# A minibinder against a Bradyrhizobium cupin

The binder covered a surface made of the target's N-terminal helix and following strand, a second helix, an exposed patch of sheet and a loop rich in serine and arginine. The target was a cupin domain-containing protein from Bradyrhizobium, possibly just one domain of it.

Target sequence: MQQTSAADRLRRLSWNTADIRPDRQFAYYREAICQAFMNLTPEPTAAPGFLARVDTVGLGDGAVNRVNFPEHVVRRSAADIAASSRRCYYLNLKLAGRCRIQQAGREISLSSGQVGIFDSGERFALLHDRGPALQVASFWVPAEALDQRLPSPPDFAPARVSDDPFVGHLIAETAQVLNASALRASDAENARLFGVLLDLVALSLSRGSREG

Starting binder, 94 residues: SVVDVDEDSYRGQPAQKIMIELAQNLEKFLKKQGKDGEKLFEKILDSLDSGEGHFLFMKAFRKVVEKFKKEGKPVDLSNEEFLKEFIKQWKKEN

Here is the predicted structure of the unmutated complex.
Amino acid sequence: MQQTSAADRLRRLSWNTADIRPDRQFAYYREAICQAFMNLTPEPTAAPGFLARVDTVGLGDGAVNRVNFPEHVVRRSAADIAASSRRCYYLNLKLAGRCRIQQAGREISLSSGQVGIFDSGERFALLHDRGPALQVASFWVPAEALDQRLPSPPDFAPARVSDDPFVGHLIAETAQVLNASALRASDAENARLFGVLLDLVALSLSRGSREG
Amino acid sequence: SVVDVDEDSYRGQPAQKIMIELAQNLEKFLKKQGKDGEKLFEKILDSLDSGEGHFLFMKAFRKVVEKFKKEGKPVDLSNEEFLKEFIKQWKKEN
Repeated sequence: MQQTSAADRLRRLSWNTADIRPDRQFAYYREAICQAFMNLTPEPTAAPGFLARVDTVGLGDGAVNRVNFPEHVVRRSAADIAASSRRCYYLNLKLAGRCRIQQAGREISLSSGQVGIFDSGERFALLHDRGPALQVASFWVPAEALDQRLPSPPDFAPARVSDDPFVGHLIAETAQVLNASALRASDAENARLFGVLLDLVALSLSRGSREG
Repeated sequence: SVVDVDEDSYRGQPAQKIMIELAQNLEKFLKKQGKDGEKLFEKILDSLDSGEGHFLFMKAFRKVVEKFKKEGKPVDLSNEEFLKEFIKQWKKEN
């Protein structure tokens, strides 16, 4: 029996600039990442076009966004934050290239396989470099989903949680598995595995958020 | 269900959840209308295969929300008046 529910068909949403006129590709990309994430301000490039792809898959109360793009900078400005009534954390698994994440006067760098977390409630900059074909899997985490797992609201962002000596390896592996299987797993399985990922991240942050 | 819609409801995971629930409710509502309703639902669902269709769907949703809020009506994604207005706005955008 071939039946596809609306929910099944809408599990994945896609935006691809390849089918857009080059002079409109960047604007299309900006609208797509704002639709998939939250208000963000990518910096215009000097290139005549902008070949990018954004794919989103729901994960219970969160999502994973896979993004392919060339080198560029993405900012979340004070105006972007002021236009939002909600806060989330971005948990980024870098798949190809490098991203330097600047927030709260600190910087971390993600290379392939590394996982970092940062806070949508504060300004940030994401500097994507080291190649023309960059890729990230970004987990959209409702702030309350992670905050309820933390005993105190720590000042941790940005943090490379895959470096945690206790659970960092599990964080990276769980993020990889969840990203790879999201379209094949059921909604319930995705929501449960996303919860596992958040538990592991919270364990990492609790260790790093202690006063020492 | 009744939804408390703000600017973040039109983006990210909140928007995706709204789209899925609205599509599920549109399916139920339109299939009760017979073959013409089924065809219209399939057109709506087919439009969501593209990023342009996704943008227009959310634009229609925003317009209905603004109308209902201005009229003092709750934003209830299962309510038939809401669904009828959404279909009207969706047709204008598409």

Nothing was measured experimentally; all structures and binding effects were computed. Each design was built on and compared with the template, the best design up to that point. Mutations always refer to the binder.

## The helices and their neighbouring loop

The first design combined M19F and H54Y. Binder Met19 had rested on target Leu10 and Leu13, and His54 on target Leu13, Trp15 and Gln35. The pair was predicted to be neutral for binding, and the template stayed. Tyr54 added target Leu10 and a hydrogen bond to Gln35, while Phe19 lost target Leu13, so gains and losses may have cancelled.

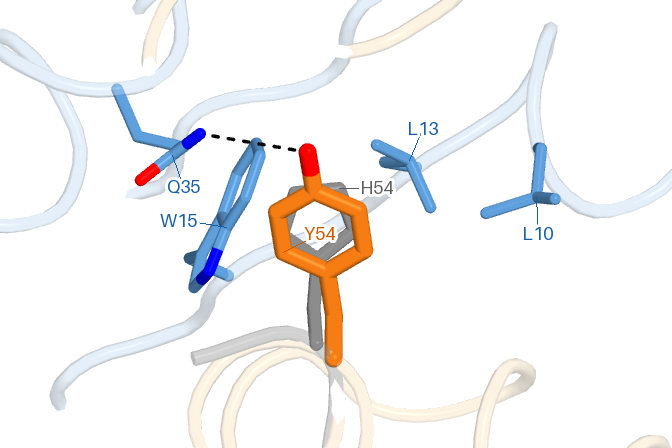
H54Y beside target Leu10, Leu13, Trp15 and Gln35, with the old side chain gray, the new one orange and target residues blue. Here and below, any dashes link polar atoms that lie close in one sampled model; a bond that most other predictions lack is treated as absent in the text.

Next came K17Y and E27P. Binder Lys17 had formed a salt bridge with target Asp61, and Glu27 had grazed target Ala6. Predicted affinity turned out far lower, and no reliable binding arrangement emerged. Proline lacks the amide hydrogen a helix needs, so it may have disrupted the first helix, though its effect could not be separated from the tyrosine's.

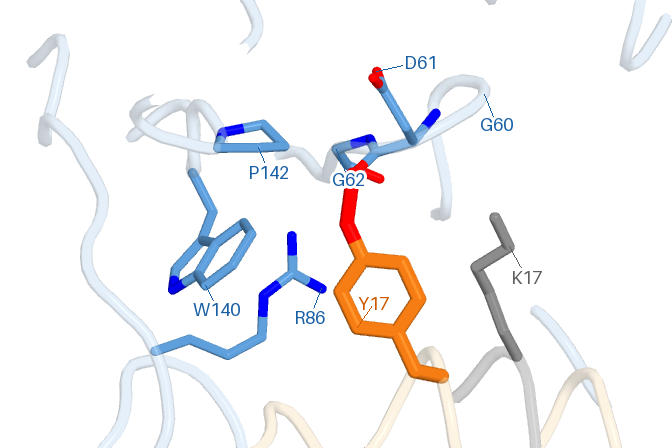
K17Y with target Asp61, Gly62 and Trp140.

E7T, Q16S, A23G and E42Q were made together. Binder Gln16 had hydrogen-bonded to the backbone of target Leu10 and Arg11 and touched Leu13, and Glu42 had paired with target Arg9. Binder Glu7 had only brushed target Ala83, and Ala23 target Ala6 and Leu10. The mutations compromised predicted affinity. The binder shifted, with Ser16 lying against target Leu13 and Thr56. Losing the backbone hydrogen bonds and the salt bridge without much replacement probably contributed.

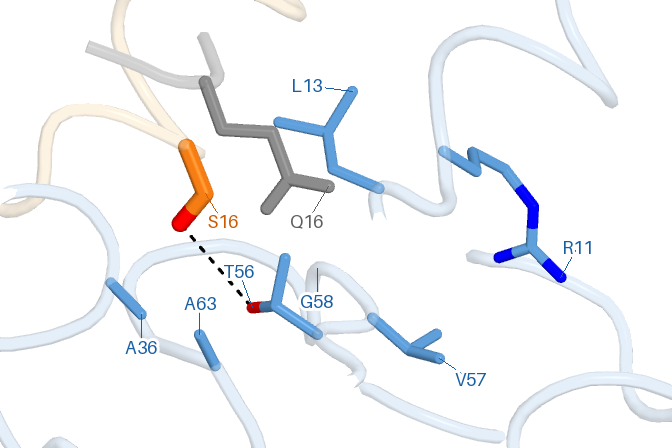
Q16S with target Arg11, Leu13 and Thr56.

Another design carried R11K, I20M, Q24I and L45Q. Binder Arg11 had lain along target Cys34, Met38 and Asn39, hydrogen-bonding to the last. On the target's first helix, binder Ile20 had covered Ala7 and Leu10, Leu45 had covered Arg9 and Leu10, and Gln24 had skimmed Ala6 and Ala7. The set was predicted to be highly detrimental, leaving the binder's placement uncertain. Polar glutamine at position 45 may have spoiled the greasy cover over target Leu10.

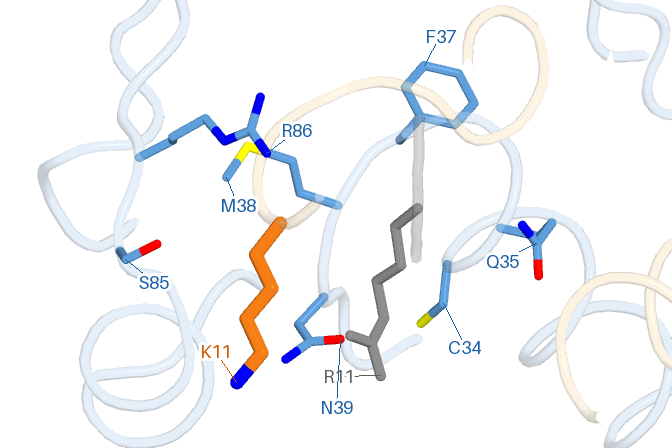
R11K laid onto the earlier design's pose, near target Cys34, Met38 and Asn39.

M19P, Q24A, F41M and D46P followed. Binder Met19 had contacted target Leu10 and Leu13, Asp46 had paired with target Arg9, and Gln24 and Phe41 had lightly touched target Ala6. Computed affinity came out far lower, with no dependable complex. Prolines in both the first and second helices plausibly distorted the surface facing the target.

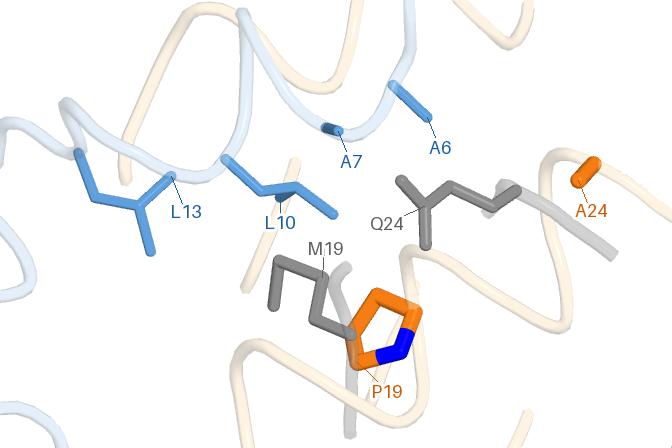
M19P and Q24A with target Ala6, Ala7, Leu10 and Leu13.

## Around the target's Gln35 and Trp140

Q13V was paired with F55Y. Binder Gln13 had sat on target Gly62, Ala63 and Trp140, while Phe55 had nestled among target Trp15, Tyr28, Glu31, Ala32 and Gln35. The pair weakened predicted affinity. Val13 kept the same neighbours, but Tyr55 retained only target Glu31, suggesting that the added hydroxyl fitted poorly in this partly aromatic site.

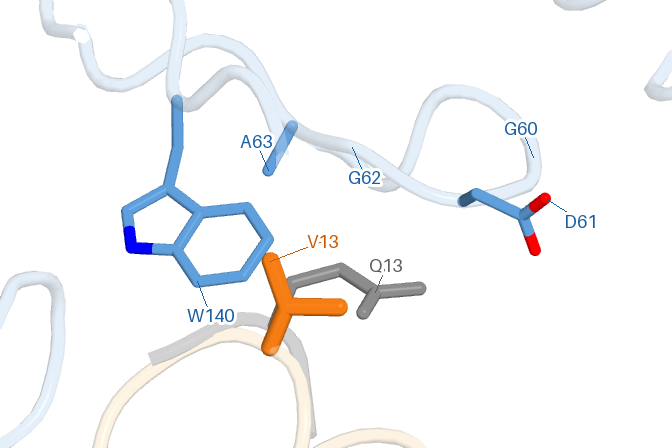
Q13V with target Gly62, Ala63 and Trp140.

F55Y was then tried with Y10T. Besides the Phe55 site around target Trp15, this involved binder Tyr10, whose backbone had hydrogen-bonded to target Gln35. The combination was predicted to be very harmful, and the binder found no convincing position. Threonine could make the same backbone bond, so the contacts alone did not explain the size of the drop.

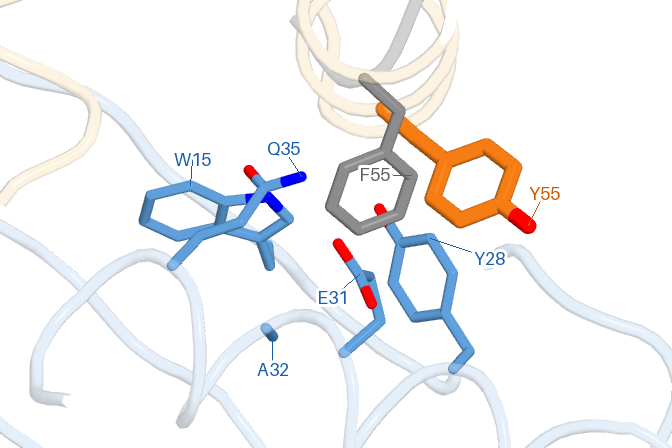
F55Y with target Trp15, Tyr28, Glu31, Ala32 and Gln35.

R11T and Q24Y changed the arginine that had spanned target Cys34, Met38 and Asn39 and the glutamine that had skimmed target Ala6 and Ala7. Predicted affinity was essentially unchanged, so the template stood. Thr11 kept target Cys34 and hydrogen-bonded to Arg86, while Tyr24 made no lasting contact. The binder's loop could apparently trade one polar partner for another.

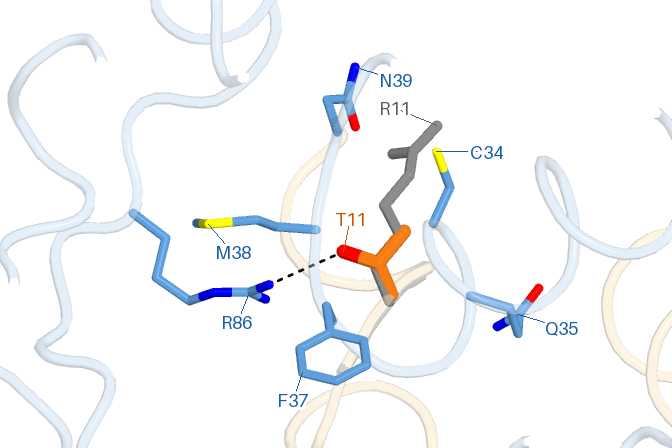
R11T with target Cys34, Asn39 and Arg86.

R11K returned alongside Q13P, altering the residues that had contacted target Cys34, Met38 and Asn39, and target Gly62, Ala63 and Trp140, respectively. Modelled affinity improved, and this design became the template. The binder shifted: Lys11 met target Ala83, and Pro13 brushed target Ser85 and Arg86. New hydrogen bonds joined binder Ala15, Lys17 and His54 to target Gln35, Gly62 and Trp15, respectively, although binder Asp8 let go of target Ser85. Proline suits the first turn of a helix and may have steadied it, but neither mutation was tested alone.

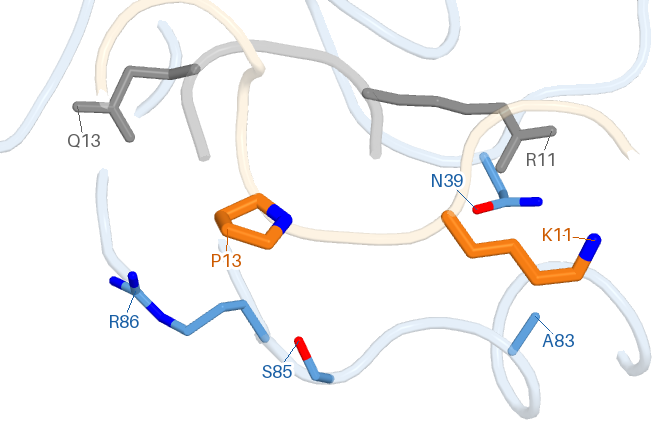
R11K and Q13P, with the old binder laid onto the new pose, near target Asn39, Ala83, Ser85 and Arg86.

## The target's sheet and serine loop

P14Y and Q16F came next. In the new template, binder Pro14 had leaned on target Trp140, and Gln16 had touched target Leu13 and hydrogen-bonded to the backbone of Leu10, Arg11 and Gly58. The pair was predicted to be beneficial and was carried forward. The binder moved again, with Tyr14 against target Arg86 and Phe16 spread over target Leu10, Arg12, Leu13, Val57 and Gly58. Binder Asp8 regained target Ser85. Unlike the earlier serine at position 16, a broad ring could plausibly repay the lost hydrogen bonds by burying nonpolar surface.

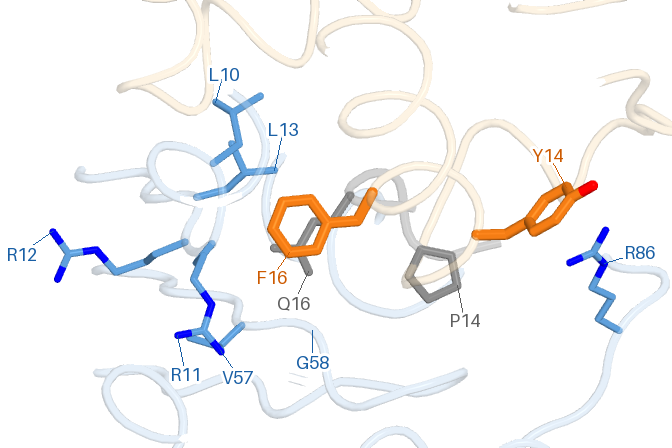
Q16F and P14Y with target Leu10, Leu13, Val57, Gly58 and Arg86.

D8E, K11R, Y14S and D49Q were then combined. Binder Asp8 had gripped target Ser84, Ser85 and Arg86, Lys11 had hydrogen-bonded to target Asn39 in this template, Tyr14 had lain on target Arg86, and Asp49 had grazed target Arg9. Computed affinity held about level, and the template was kept. Glu8 still held the target loop, and binder Arg11 met target Gln35. Ser14 hydrogen-bonded to target Arg86 and Gln49 to the backbone of target Arg9, perhaps offsetting the lost ring.

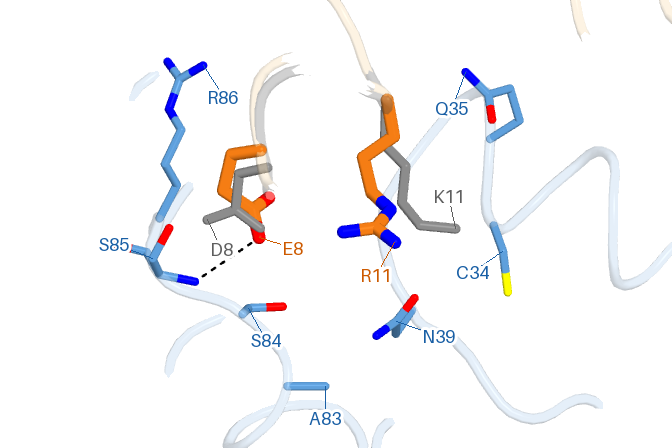
D8E and K11R with target Gln35, Asn39, Ser85 and Arg86.

D4E and V65A changed two residues that had made no persistent contact with the target. Predicted affinity was reduced. Glu4 just reached target Arg86 and Ala65 stayed clear, while binder Asp8 loosened on target Ser85 and Phe16 lost target Arg12. The cause was unclear, though trimming the valine might have disturbed the binder's own packing.

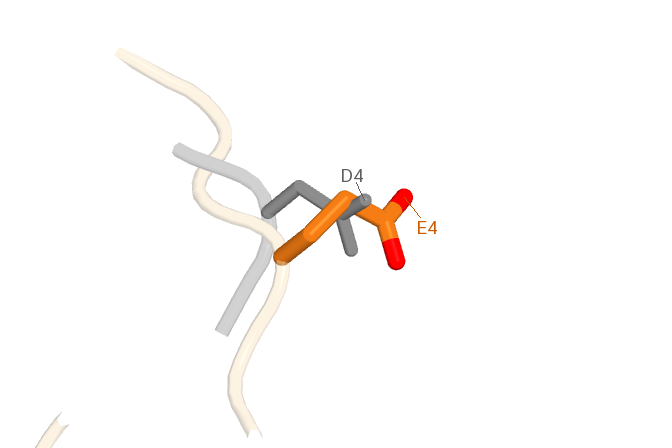
D4E, with no target residue close enough to be drawn.

## Across the binding face

K11R, P13N, E27R and L45Y were introduced together. Binder Lys11 had bonded to target Asn39, and Pro13 had by now settled on target Gly62, Ala63 and Trp140. Binder Glu27 had skirted the target's N-terminus, and Leu45 had covered target Ala6, Arg9 and Leu10. The set was predicted to be severely detrimental, with no trustworthy arrangement. Arginine had already been tolerated at position 11, which cast more suspicion on the lost proline, the charge reversal or the bulky tyrosine.

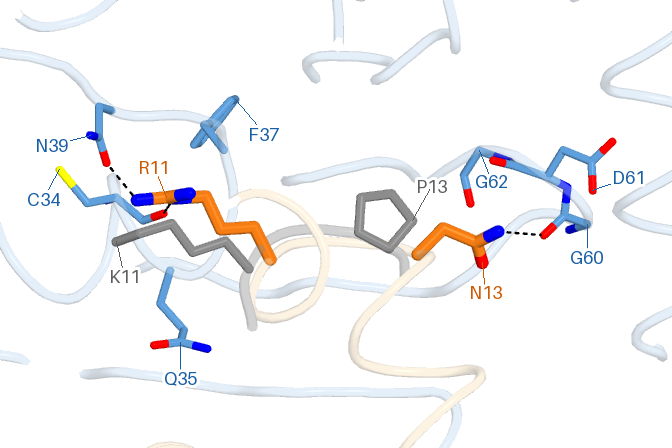
P13N and K11R with target Asn39, Asp61 and Gly62.

D8N, K11F, Y14G and F55R changed the binder's contacts with, respectively, the target's Ser84–Arg86 loop, Asn39, Arg86 and the Trp15 site. Expected affinity ended up far lower. Asn8 slipped toward target Ala83 and Ser84, Phe11 lay on target Cys34 and Gln35, and Gly14 and Arg55 scarcely reached the target. Losing both an acid and a ring near target Arg86 probably hurt, as may losing the ring by target Trp15.

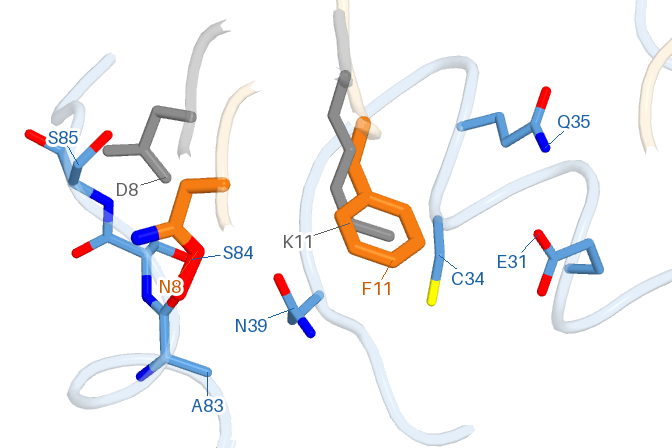
D8N and K11F with target Cys34, Gln35, Ala83 and Ser84.

D4E was also combined with K17M, M19R and H54R. Binder Asp4 had been free of the target, Lys17 had paired with target Asp61, Met19 had touched target Leu10 and Leu13, and His54 had contacted target Leu13, Trp15 and Gln35. Predicted affinity improved, making this the template. The binder shifted, placing Met17 on target Gly62 and Trp140, while Arg54 kept target Leu13 and Arg19 only grazed it. Binder Glu4 made a backbone hydrogen bond to target Arg86, and Asp6 drew closer to that loop. These gains seemingly outweighed the lost bonds to target Gln35 and Asn39, although no single mutation could be credited.

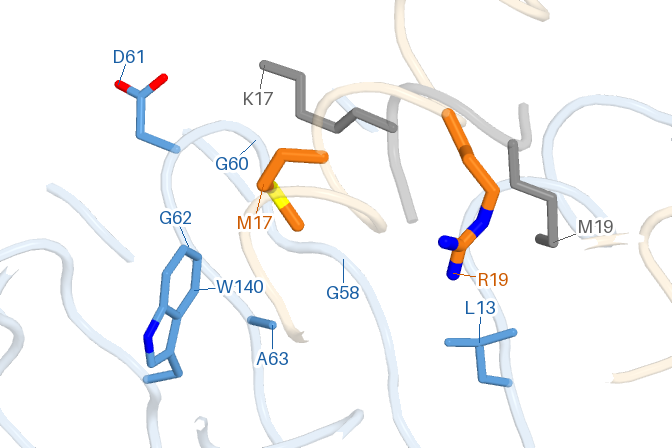
K17M and M19R with target Leu13, Asp61, Gly62 and Trp140.

## The complete interface

This last design was the best overall, with a confidently modelled interface and far stronger predicted binding than the start. It carried D4E, R11K, Q13P, P14Y, Q16F, K17M, M19R and H54R.

Final sequence: SVVEVDEDSYKGPYAFMIRIELAQNLEKFLKKQGKDGEKLFEKILDSLDSGEGRFLFMKAFRKVVEKFKKEGKPVDLSNEEFLKEFIKQWKKEN

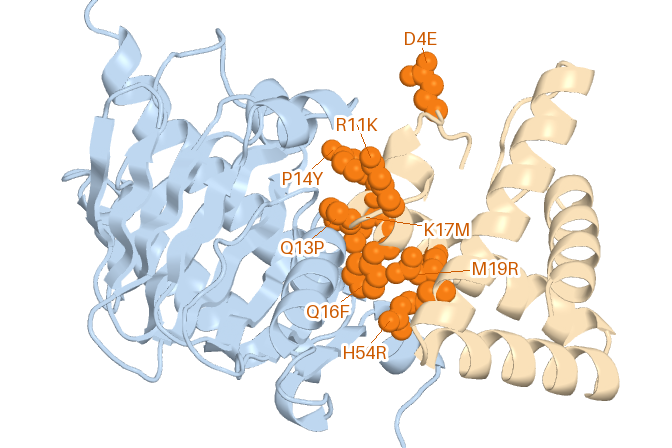
The whole final complex, with the target pale blue, the binder pale orange and side chains that differ from the start as orange spheres.

The predictions favored acidic binder residues at 6 and 8 against target Ser85 and Arg86, and at 46 and 49 against target Arg9. Between these anchors they favored nonpolar or aromatic side chains: Pro13, Tyr14 and Met17 around target Trp140, Phe16 over target Leu13 and Gly58, and Leu45 on target Leu10. Binder position 11 accepted several polar residues, and the salt bridge to target Asp61 appeared dispensable.

Because mutations always came in groups, the cautions are inferences. The predictions argued against prolines in the body of a helix, against stripping both charge and bulk from around target Arg86, and against replacing binder Leu45 or Phe55, although the latter made no steady target contact in the final model.